# Mutating a minibinder against Cas4

The target is the CRISPR-associated exonuclease Cas4 from Gammaproteobacteria.

Target sequence, possibly a single domain: MTDHPIPLSALNQYAYCPRRCYLIYAESEFKDNIHTQSGTEEHERVDQLQHEIKNGVRVEFALPVWSDEHDLTGRCDVVEFHPDGSVFPIEYKLGRRKQWLNDDLQVAAQALCLEEMLQLDIQTAAIYHIKSRRRREVSLSAILRQQLFDTIDAVKKLLAQAIPPPVTPDKKRCEQCSLNSLCEPELLQANASIKHLADHLFDTDY

Starting binder sequence: MRDRRSRRDRRLERRLEARQRELREELQELMRRIMEVDPDDPEYQELKEEFRITFAEHYAVRVEKARVRRRR

Predicted complex (target, then binder):
Amino acid sequence: MTDHPIPLSALNQYAYCPRRCYLIYAESEFKDNIHTQSGTEEHERVDQLQHEIKNGVRVEFALPVWSDEHDLTGRCDVVEFHPDGSVFPIEYKLGRRKQWLNDDLQVAAQALCLEEMLQLDIQTAAIYHIKSRRRREVSLSAILRQQLFDTIDAVKKLLAQAIPPPVTPDKKRCEQCSLNSLCEPELLQANASIKHLADHLFDTDY
Amino acid sequence: MRDRRSRRDRRLERRLEARQRELREELQELMRRIMEVDPDDPEYQELKEEFRITFAEHYAVRVEKARVRRRR
């Protein structure tokens, strides 16, 4: 369970919903599939975003990133390398609505990895919303960095658990969650046993 | 009398730690060179491929080190 570095996407999923994060990462074969980290796979989203490249700024796409200090692994969608030596990670999102803290945490984790990899400080990252064509800057404040450290610690503990965490259902969030039928949040709200949920974990009919 | 498995594990852990540091330094150097090279230069693609291979080895070493530490 704790042998693998934490994927940056797990931080995003945790901020969205700890139970969703657990269902995706704690019980999946993804943990044992280390060769996917070396990645010959291309993300369609990254290919679609290349047309936004600025002149004079070097842009790297799908850059593998790591942190030994924080035990992280992942990939940045876009990293800009500016002539003044500054480095600027950008996370590309299809949706127009800001998700709670989760997008900011993911791009902050990308910056944290890049700081370690490049031995420099990063003050600003960005979220780019493809449909609205809006770039939102994210300040890597002391507050956001502390929230990131707390989230990393929480995910480490979460993925070591033997059972999924409980959830407080939220109608809009849970209706939009691709794992709704697997999770059955109303059943948990009615005090259904964890065993009952585990029996339906891989049932795709719901 | 000492546990022979425990002594082997401590020796293995130190070796993995040293390898991890070596790979980290290689990755940092590769990234520096990638940033310096013109993206149209054939060397750019060669450096990126070397980075990807070295990144995968670094990841494997991190996993193995964590497994050895758990056995201690």

All structures and binding outcomes here are computed by a model, and none is measured experimentally.

## Step 1: p.Leu27Lys

Leu27, in the binder's first helix, packs against target Trp66. How does lysine compare?

Prediction: The mutant is predicted to bind far more weakly, and the model cannot place it reliably. A charge probably suits this aromatic surface poorly. The starting design remains the parent, meaning the best design so far.

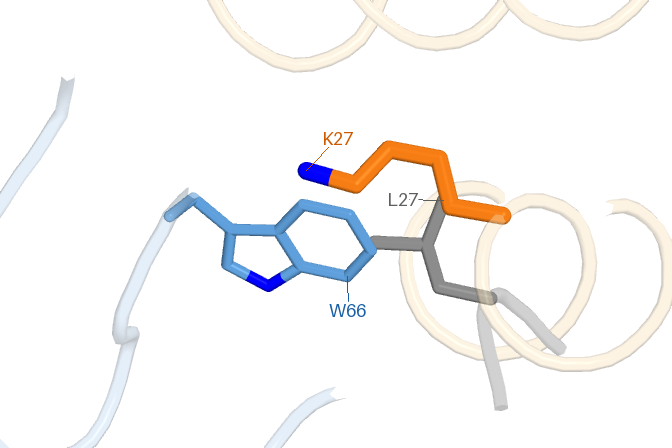
Binder p.Leu27Lys beside target Trp66, with the old side chain gray, the new one orange and target residues blue. Throughout, dashed lines are the polar contacts of just the one model drawn; the text goes by what most predictions agree on, which may be fewer bonds.

## Step 2: p.Ala56Ser

Ala56, in the binder's second helix, has no stable target contact. What does adding a hydroxyl do?

Prediction: Computed binding is about the same, so the parent stays. Serine finds no lasting partner either.

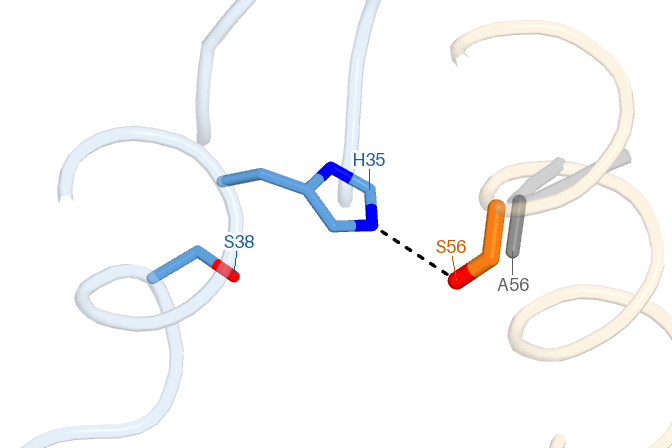
Binder p.Ala56Ser with target His35 and Ser38.

## Step 3: p.Arg24Lys

Binder Arg24, in the first helix, lies against target Trp66 and forms a salt bridge with Asp68. What happens with lysine?

Prediction: Little change is predicted, and the parent stays. Lysine instead packs and pairs with target Glu116, so one acidic partner may substitute for another.

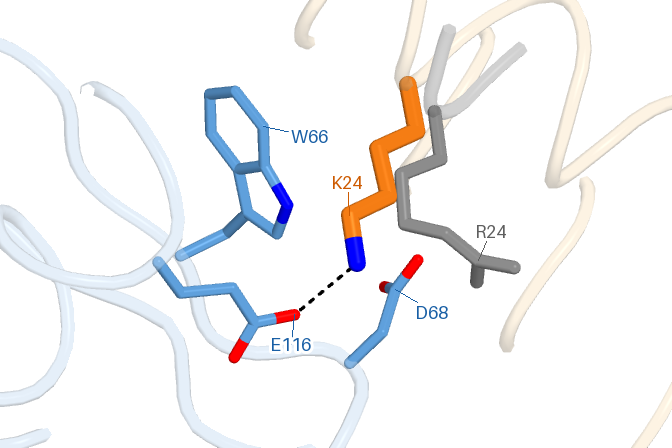
Binder p.Arg24Lys with target Trp66, Asp68 and Glu116.

## Step 4: p.Phe55Tyr, p.Arg67Tyr and p.Arg70Lys

In the binder's second helix, Phe55 covers target Pro64, Val65 and Trp66. Binder Arg67 and Arg70 form salt bridges with target Asp3, and Arg70 also hydrogen-bonds to Thr2. How does the combination fare?

Prediction: It is predicted to bind more weakly and is dropped. Tyr55 keeps its packing and adds hydrogen bonds to target Thr73 and the backbone of Val65 and Gly74. Binder Tyr67 disengages, Lys70 keeps only Asp3, and Tyr59 loses its hydrogen bond to target His4. Burying a hydroxyl or loosening the target's N-terminus could each be responsible.

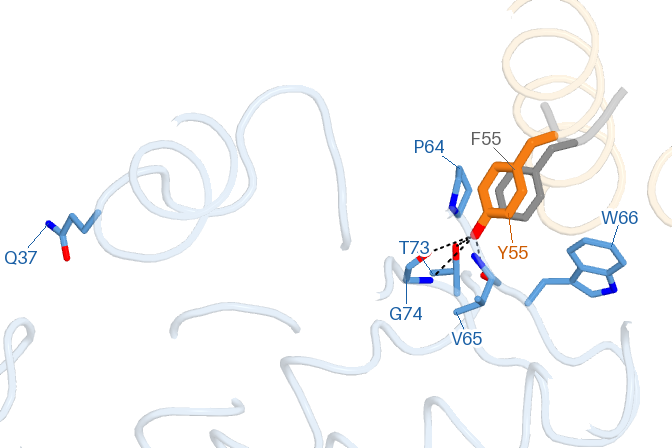
Binder p.Phe55Tyr with target Gln37, Pro64, Val65, Trp66, Thr73 and Gly74.

## Step 5: p.Arg24Gln, p.Arg62Ala and p.Val63Ile

Binder Arg24 touches target Trp66 and Asp68, and binder Val63 touches target His4. Arg62, in the binder's second helix, packs on target Pro5, pairs with Asp68 and Asp71, and hydrogen-bonds to the backbone of Ser67 and Leu72. What follows from replacing them together?

Prediction: The variant is expected to bind far more weakly, has no dependable placement, and is discarded. Removing positive charges beside the target's aspartates is a plausible cause, though no mutation is isolated.

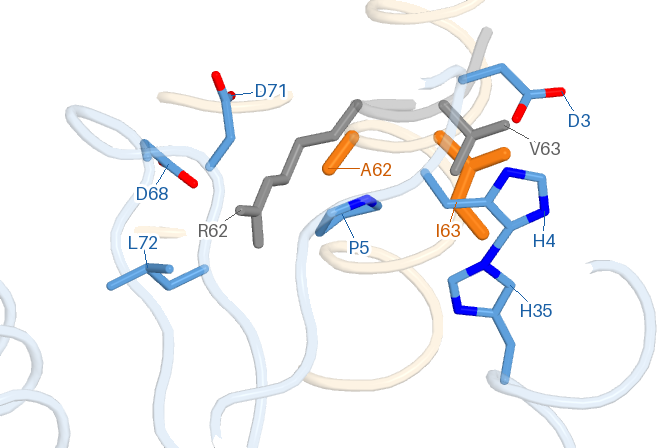
Binder p.Arg62Ala and p.Val63Ile amid target residues including His4, Pro5, Asp68 and Asp71.

## Step 6: p.Phe51Met

Phe51, in the binder's second helix, rests on target Pro64. How does a flexible hydrophobic side chain compare?

Prediction: The mutant is predicted to bind more weakly, so phenylalanine stays. Methionine only grazes target Leu63 and Pro64, and binder Gln28 loses its hydrogen bond to the backbone of target Glu116. A flat ring probably covers the proline better.

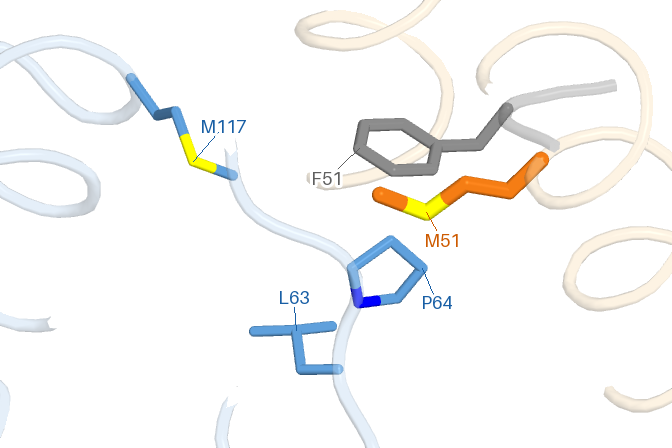
Binder p.Phe51Met with target Leu63, Pro64 and Met117.

## Step 7: p.Arg24Gln, p.Met35Phe and p.Glu36Lys

Binder Arg24 contacts target Trp66 and Asp68. Further along that helix, Met35 packs on target Phe81 and hydrogen-bonds through its backbone to Arg58, which binder Glu36 only brushes. What do these mutations do?

Prediction: Together they are predicted to bind far more weakly, and the parent stands. Phe35 adds packing with target Arg58, Glu60 and Leu63, while binder Lys36 remains peripheral. Binder Gln24 touches target Asp68 and hydrogen-bonds to Glu116, without a salt bridge. Crowding or less favorable charge may outweigh the added contacts.

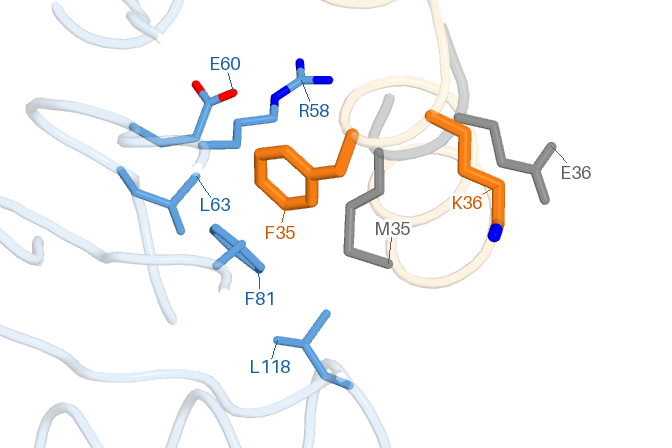
Binder p.Met35Phe and p.Glu36Lys with target Arg58, Glu60, Leu63, Phe81 and Leu118.

## Step 8: p.Arg62Leu

Binder Arg62 packs on target Pro5 and makes polar contacts with Ser67, Asp68, Asp71 and Leu72. What is the effect of leucine?

Prediction: The model has it binding more weakly, so arginine stays. Only the Pro5 packing survives, and binder Tyr59 and Arg67 lose their bonds to target His4 and Asp3. Arginine's charged, hydrogen-bonding tip appears to matter here.

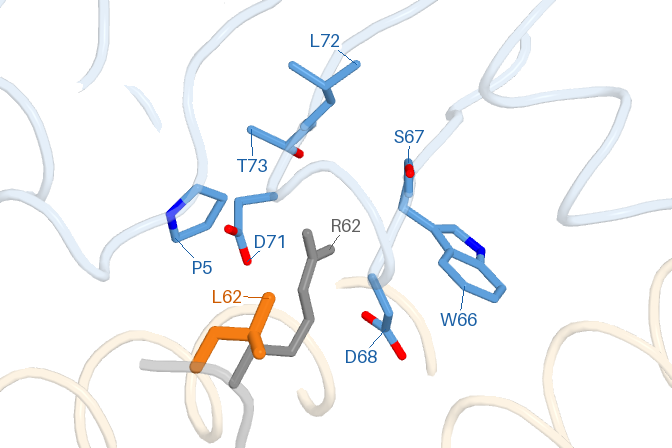
Binder p.Arg62Leu amid target residues including Pro5, Ser67, Asp68, Asp71 and Leu72.

## Step 9: p.Ala66His

Ala66, late in the binder's second helix, touches target Asp3. How does histidine fare?

Prediction: This mutant is predicted to bind more tightly and becomes the parent. Histidine packs along target Asp3, His4 and Pro5 and hydrogen-bonds to Asp71. Its polar ring seems to fill space that alanine leaves open, outweighing the loss of binder Tyr59's hydrogen bond to target His4.

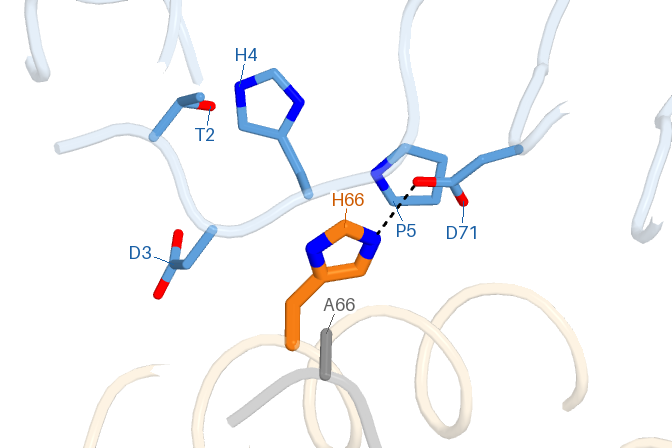
Binder p.Ala66His with target Thr2, Asp3, His4, Pro5 and Asp71.

## Step 10: p.Arg24Tyr, p.Lys48Arg and p.Tyr59Leu

Binder Arg24 contacts target Trp66 and Asp68. In the binder's second helix, Lys48 pairs with target Glu60, and Tyr59 packs on target Pro5 and Thr73. What is the net effect?

Prediction: Expected binding is essentially unchanged, and none is carried forward. Tyr24 keeps its packing but trades the salt bridge for a hydrogen bond to target Glu116. Binder Arg48 retains target Glu60 and reaches the backbone of Phe61 and Ala62, while binder Leu59 adds target Ile34 to its packing. Gains and losses may cancel.

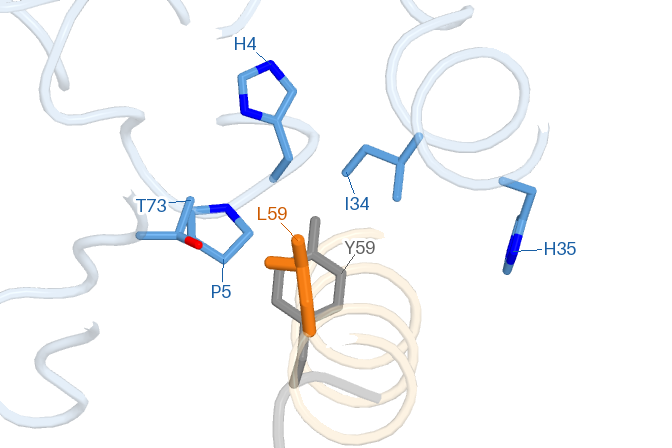
Binder p.Tyr59Leu with target His4, Pro5, Ile34, His35 and Thr73.

## Step 11: p.Phe55Leu

Binder Phe55 lies over target Pro64, Val65 and Trp66. How does an aliphatic replacement compare?

Prediction: It is predicted to bind far more weakly and is not kept. Leucine still touches Pro64 and Trp66 but misses Val65, and binder Lys48 loses its salt bridge to target Glu60. The smaller side chain probably underfills this site.

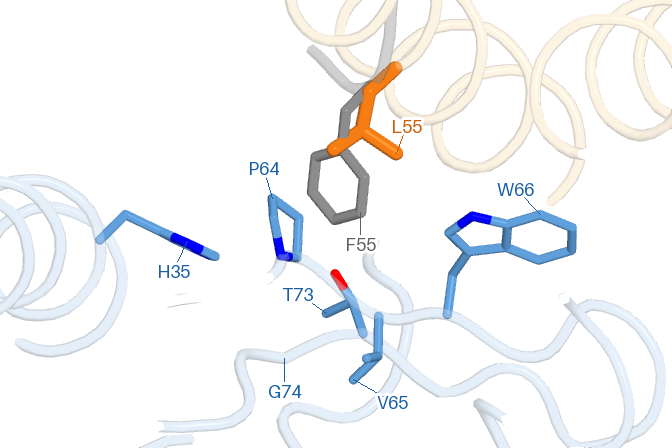
Binder p.Phe55Leu amid target residues including Pro64, Val65 and Trp66.

## Step 12: p.Gln45Glu, p.Ala56Val and p.His58Ile

In the binder's second helix, Gln45 and Ala56 lack stable target contacts, while His58 packs on target Trp66 and hydrogen-bonds to Asp68. How does the variant fare?

Prediction: It is modelled as binding far more weakly, with no trustworthy placement, so the parent stays. Isoleucine cannot supply histidine's hydrogen bond, but the other mutations may contribute, and valine and isoleucine are also less favorable in helices than alanine.

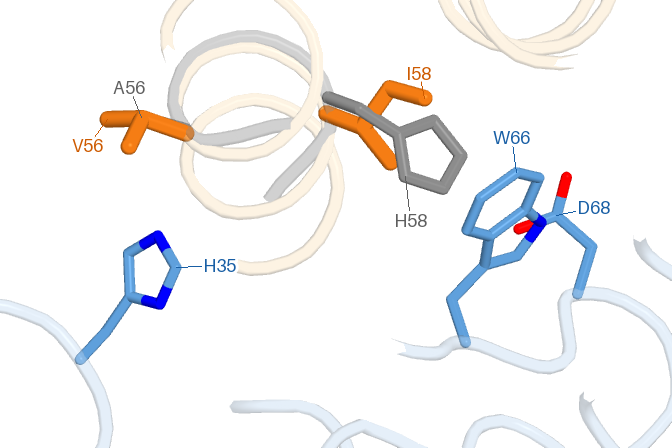
Binder p.His58Ile and p.Ala56Val, laid onto the parent's pose, with target His35, Trp66 and Asp68.

## Step 13: p.Val37Trp

Val37, in the loop between the binder's helices, hydrogen-bonds through its backbone to target Arg58. What does tryptophan do?

Prediction: Computed binding is much the same, and valine stays. Tryptophan makes only glancing contact with Arg58, suggesting that bulk here adds little.

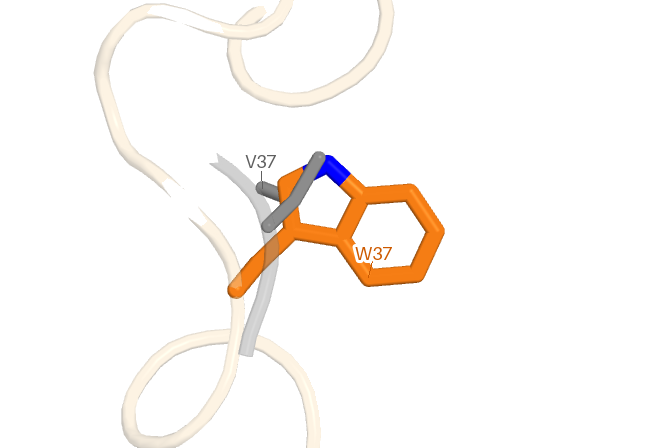
Binder p.Val37Trp, with no target residue near enough to draw.

## Step 14: p.Ala56His

Binder Ala56 has no consistent target partner. What happens with a larger, polar ring?

Prediction: No real difference is predicted, so the parent stays. Like serine, histidine makes no lasting contact, which suggests this position contributes little to the interface.

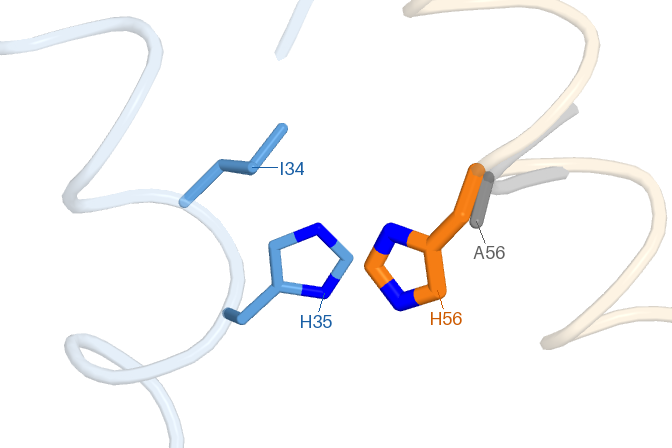
Binder p.Ala56His with target Ile34 and His35.

## Step 15: p.Tyr44His, p.Phe55Gln and p.Tyr59Asn

In the binder's second helix, Tyr44 touches target His51 and hydrogen-bonds to Glu60. Binder Phe55 covers target Pro64 to Trp66, and binder Tyr59 meets target Pro5 and Thr73. How do smaller polar residues compare?

Prediction: The variant is predicted to bind far more weakly and is set aside. His44 hydrogen-bonds to target Arg58 and Glu60. Binder Gln55 touches target Pro64 and hydrogen-bonds to Trp66, while binder Asn59 scarcely reaches the target. Lost hydrophobic packing is a likely cause, though the mutations cannot be separated.

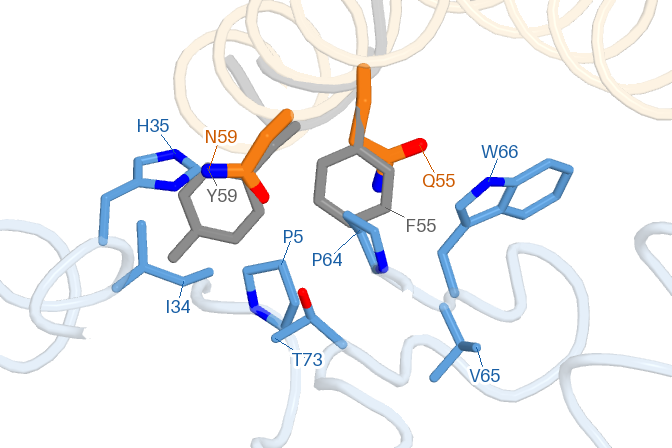
Binder p.Phe55Gln and p.Tyr59Asn amid target residues including Pro5, Pro64, Trp66 and Thr73.

## Step 16: p.Leu27Val, p.Phe51Tyr and p.Arg62Lys

Binder Leu27 touches target Trp66, and binder Phe51 touches target Pro64 and Trp66. Binder Arg62 engages target Pro5, Asp68, Asp71 and nearby backbone. What do these conservative mutations do?

Prediction: The combination is expected to bind more weakly and is dropped. Val27 retains Trp66, whereas Tyr51 leaves it for target Leu63 and hydrogen-bonds to Pro64's backbone. Lys62 keeps its salt bridges but loses the backbone hydrogen bonds to target Ser67 and Leu72. Charge alone may not replace arginine, although any of the mutations could contribute.

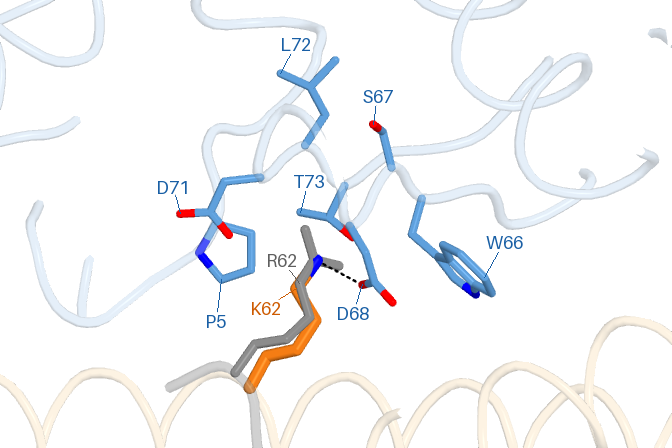
Binder p.Arg62Lys amid target residues including Pro5, Ser67, Asp68, Asp71 and Leu72.

## Step 17: p.Met31Leu, p.Met35Ile and p.Arg52Glu

In the binder's first helix, Met31 packs on target Leu63 and Leu118, and Met35 on target Arg58, Glu60 and Phe81. Binder Arg52, in the second helix, has no stable contact. What is their joint effect?

Prediction: The variant is predicted to bind more tightly and becomes the parent. Leu31 keeps the same partners, Ile35 retains Phe81 and the backbone hydrogen bond to Arg58, and Glu52 forms a salt bridge with target Arg75. The new charge pair and less flexible hydrophobic side chains may both help, but neither is tested alone.

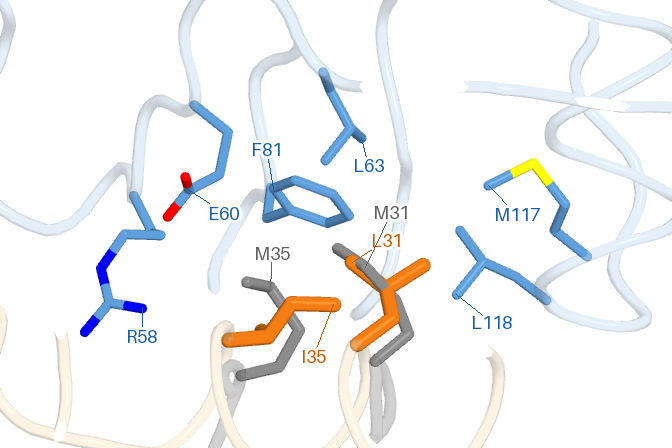
Binder p.Met35Ile and p.Met31Leu with target Arg58, Glu60, Leu63, Phe81, Met117 and Leu118.

## What the predictions favor

The best design carries p.Met31Leu, p.Met35Ile, p.Arg52Glu and p.Ala66His. It is predicted to bind more tightly than the starting design, with a confidently modelled interface.

Final binder sequence: MRDRRSRRDRRLERRLEARQRELREELQELLRRIIEVDPDDPEYQELKEEFEITFAEHYAVRVEKHRVRRRR

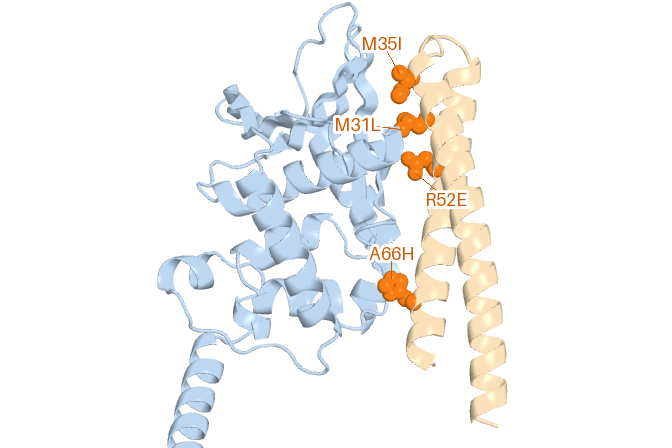
The final complex, with the target pale blue, the binder pale orange and the mutated side chains as orange spheres.

The predictions favor hydrophobic cover over target Pro64 and Trp66, supplied by binder Leu27, Phe51 and Phe55. Binder Leu31 and Ile35 extend that cover to target Leu63, Leu118 and Phe81.

Around target Asp68 and Asp71, they favor positive charge and hydrogen-bond donors, especially binder Arg62 and His66. Binder His58 also contacts this acidic patch, though it is never mutated alone. Binder Lys48 and Glu52 complement target Glu60 and Arg75. Binder position 24 tolerates lysine, and positions 37 and 56 offer no gain from the residues tried.

The predictions argue against putting a charge at binder position 27, replacing the rings at 51 or 55 with non-aromatic side chains, or giving up arginine at 62. Extra contacts elsewhere do not reliably compensate for disturbing these positions.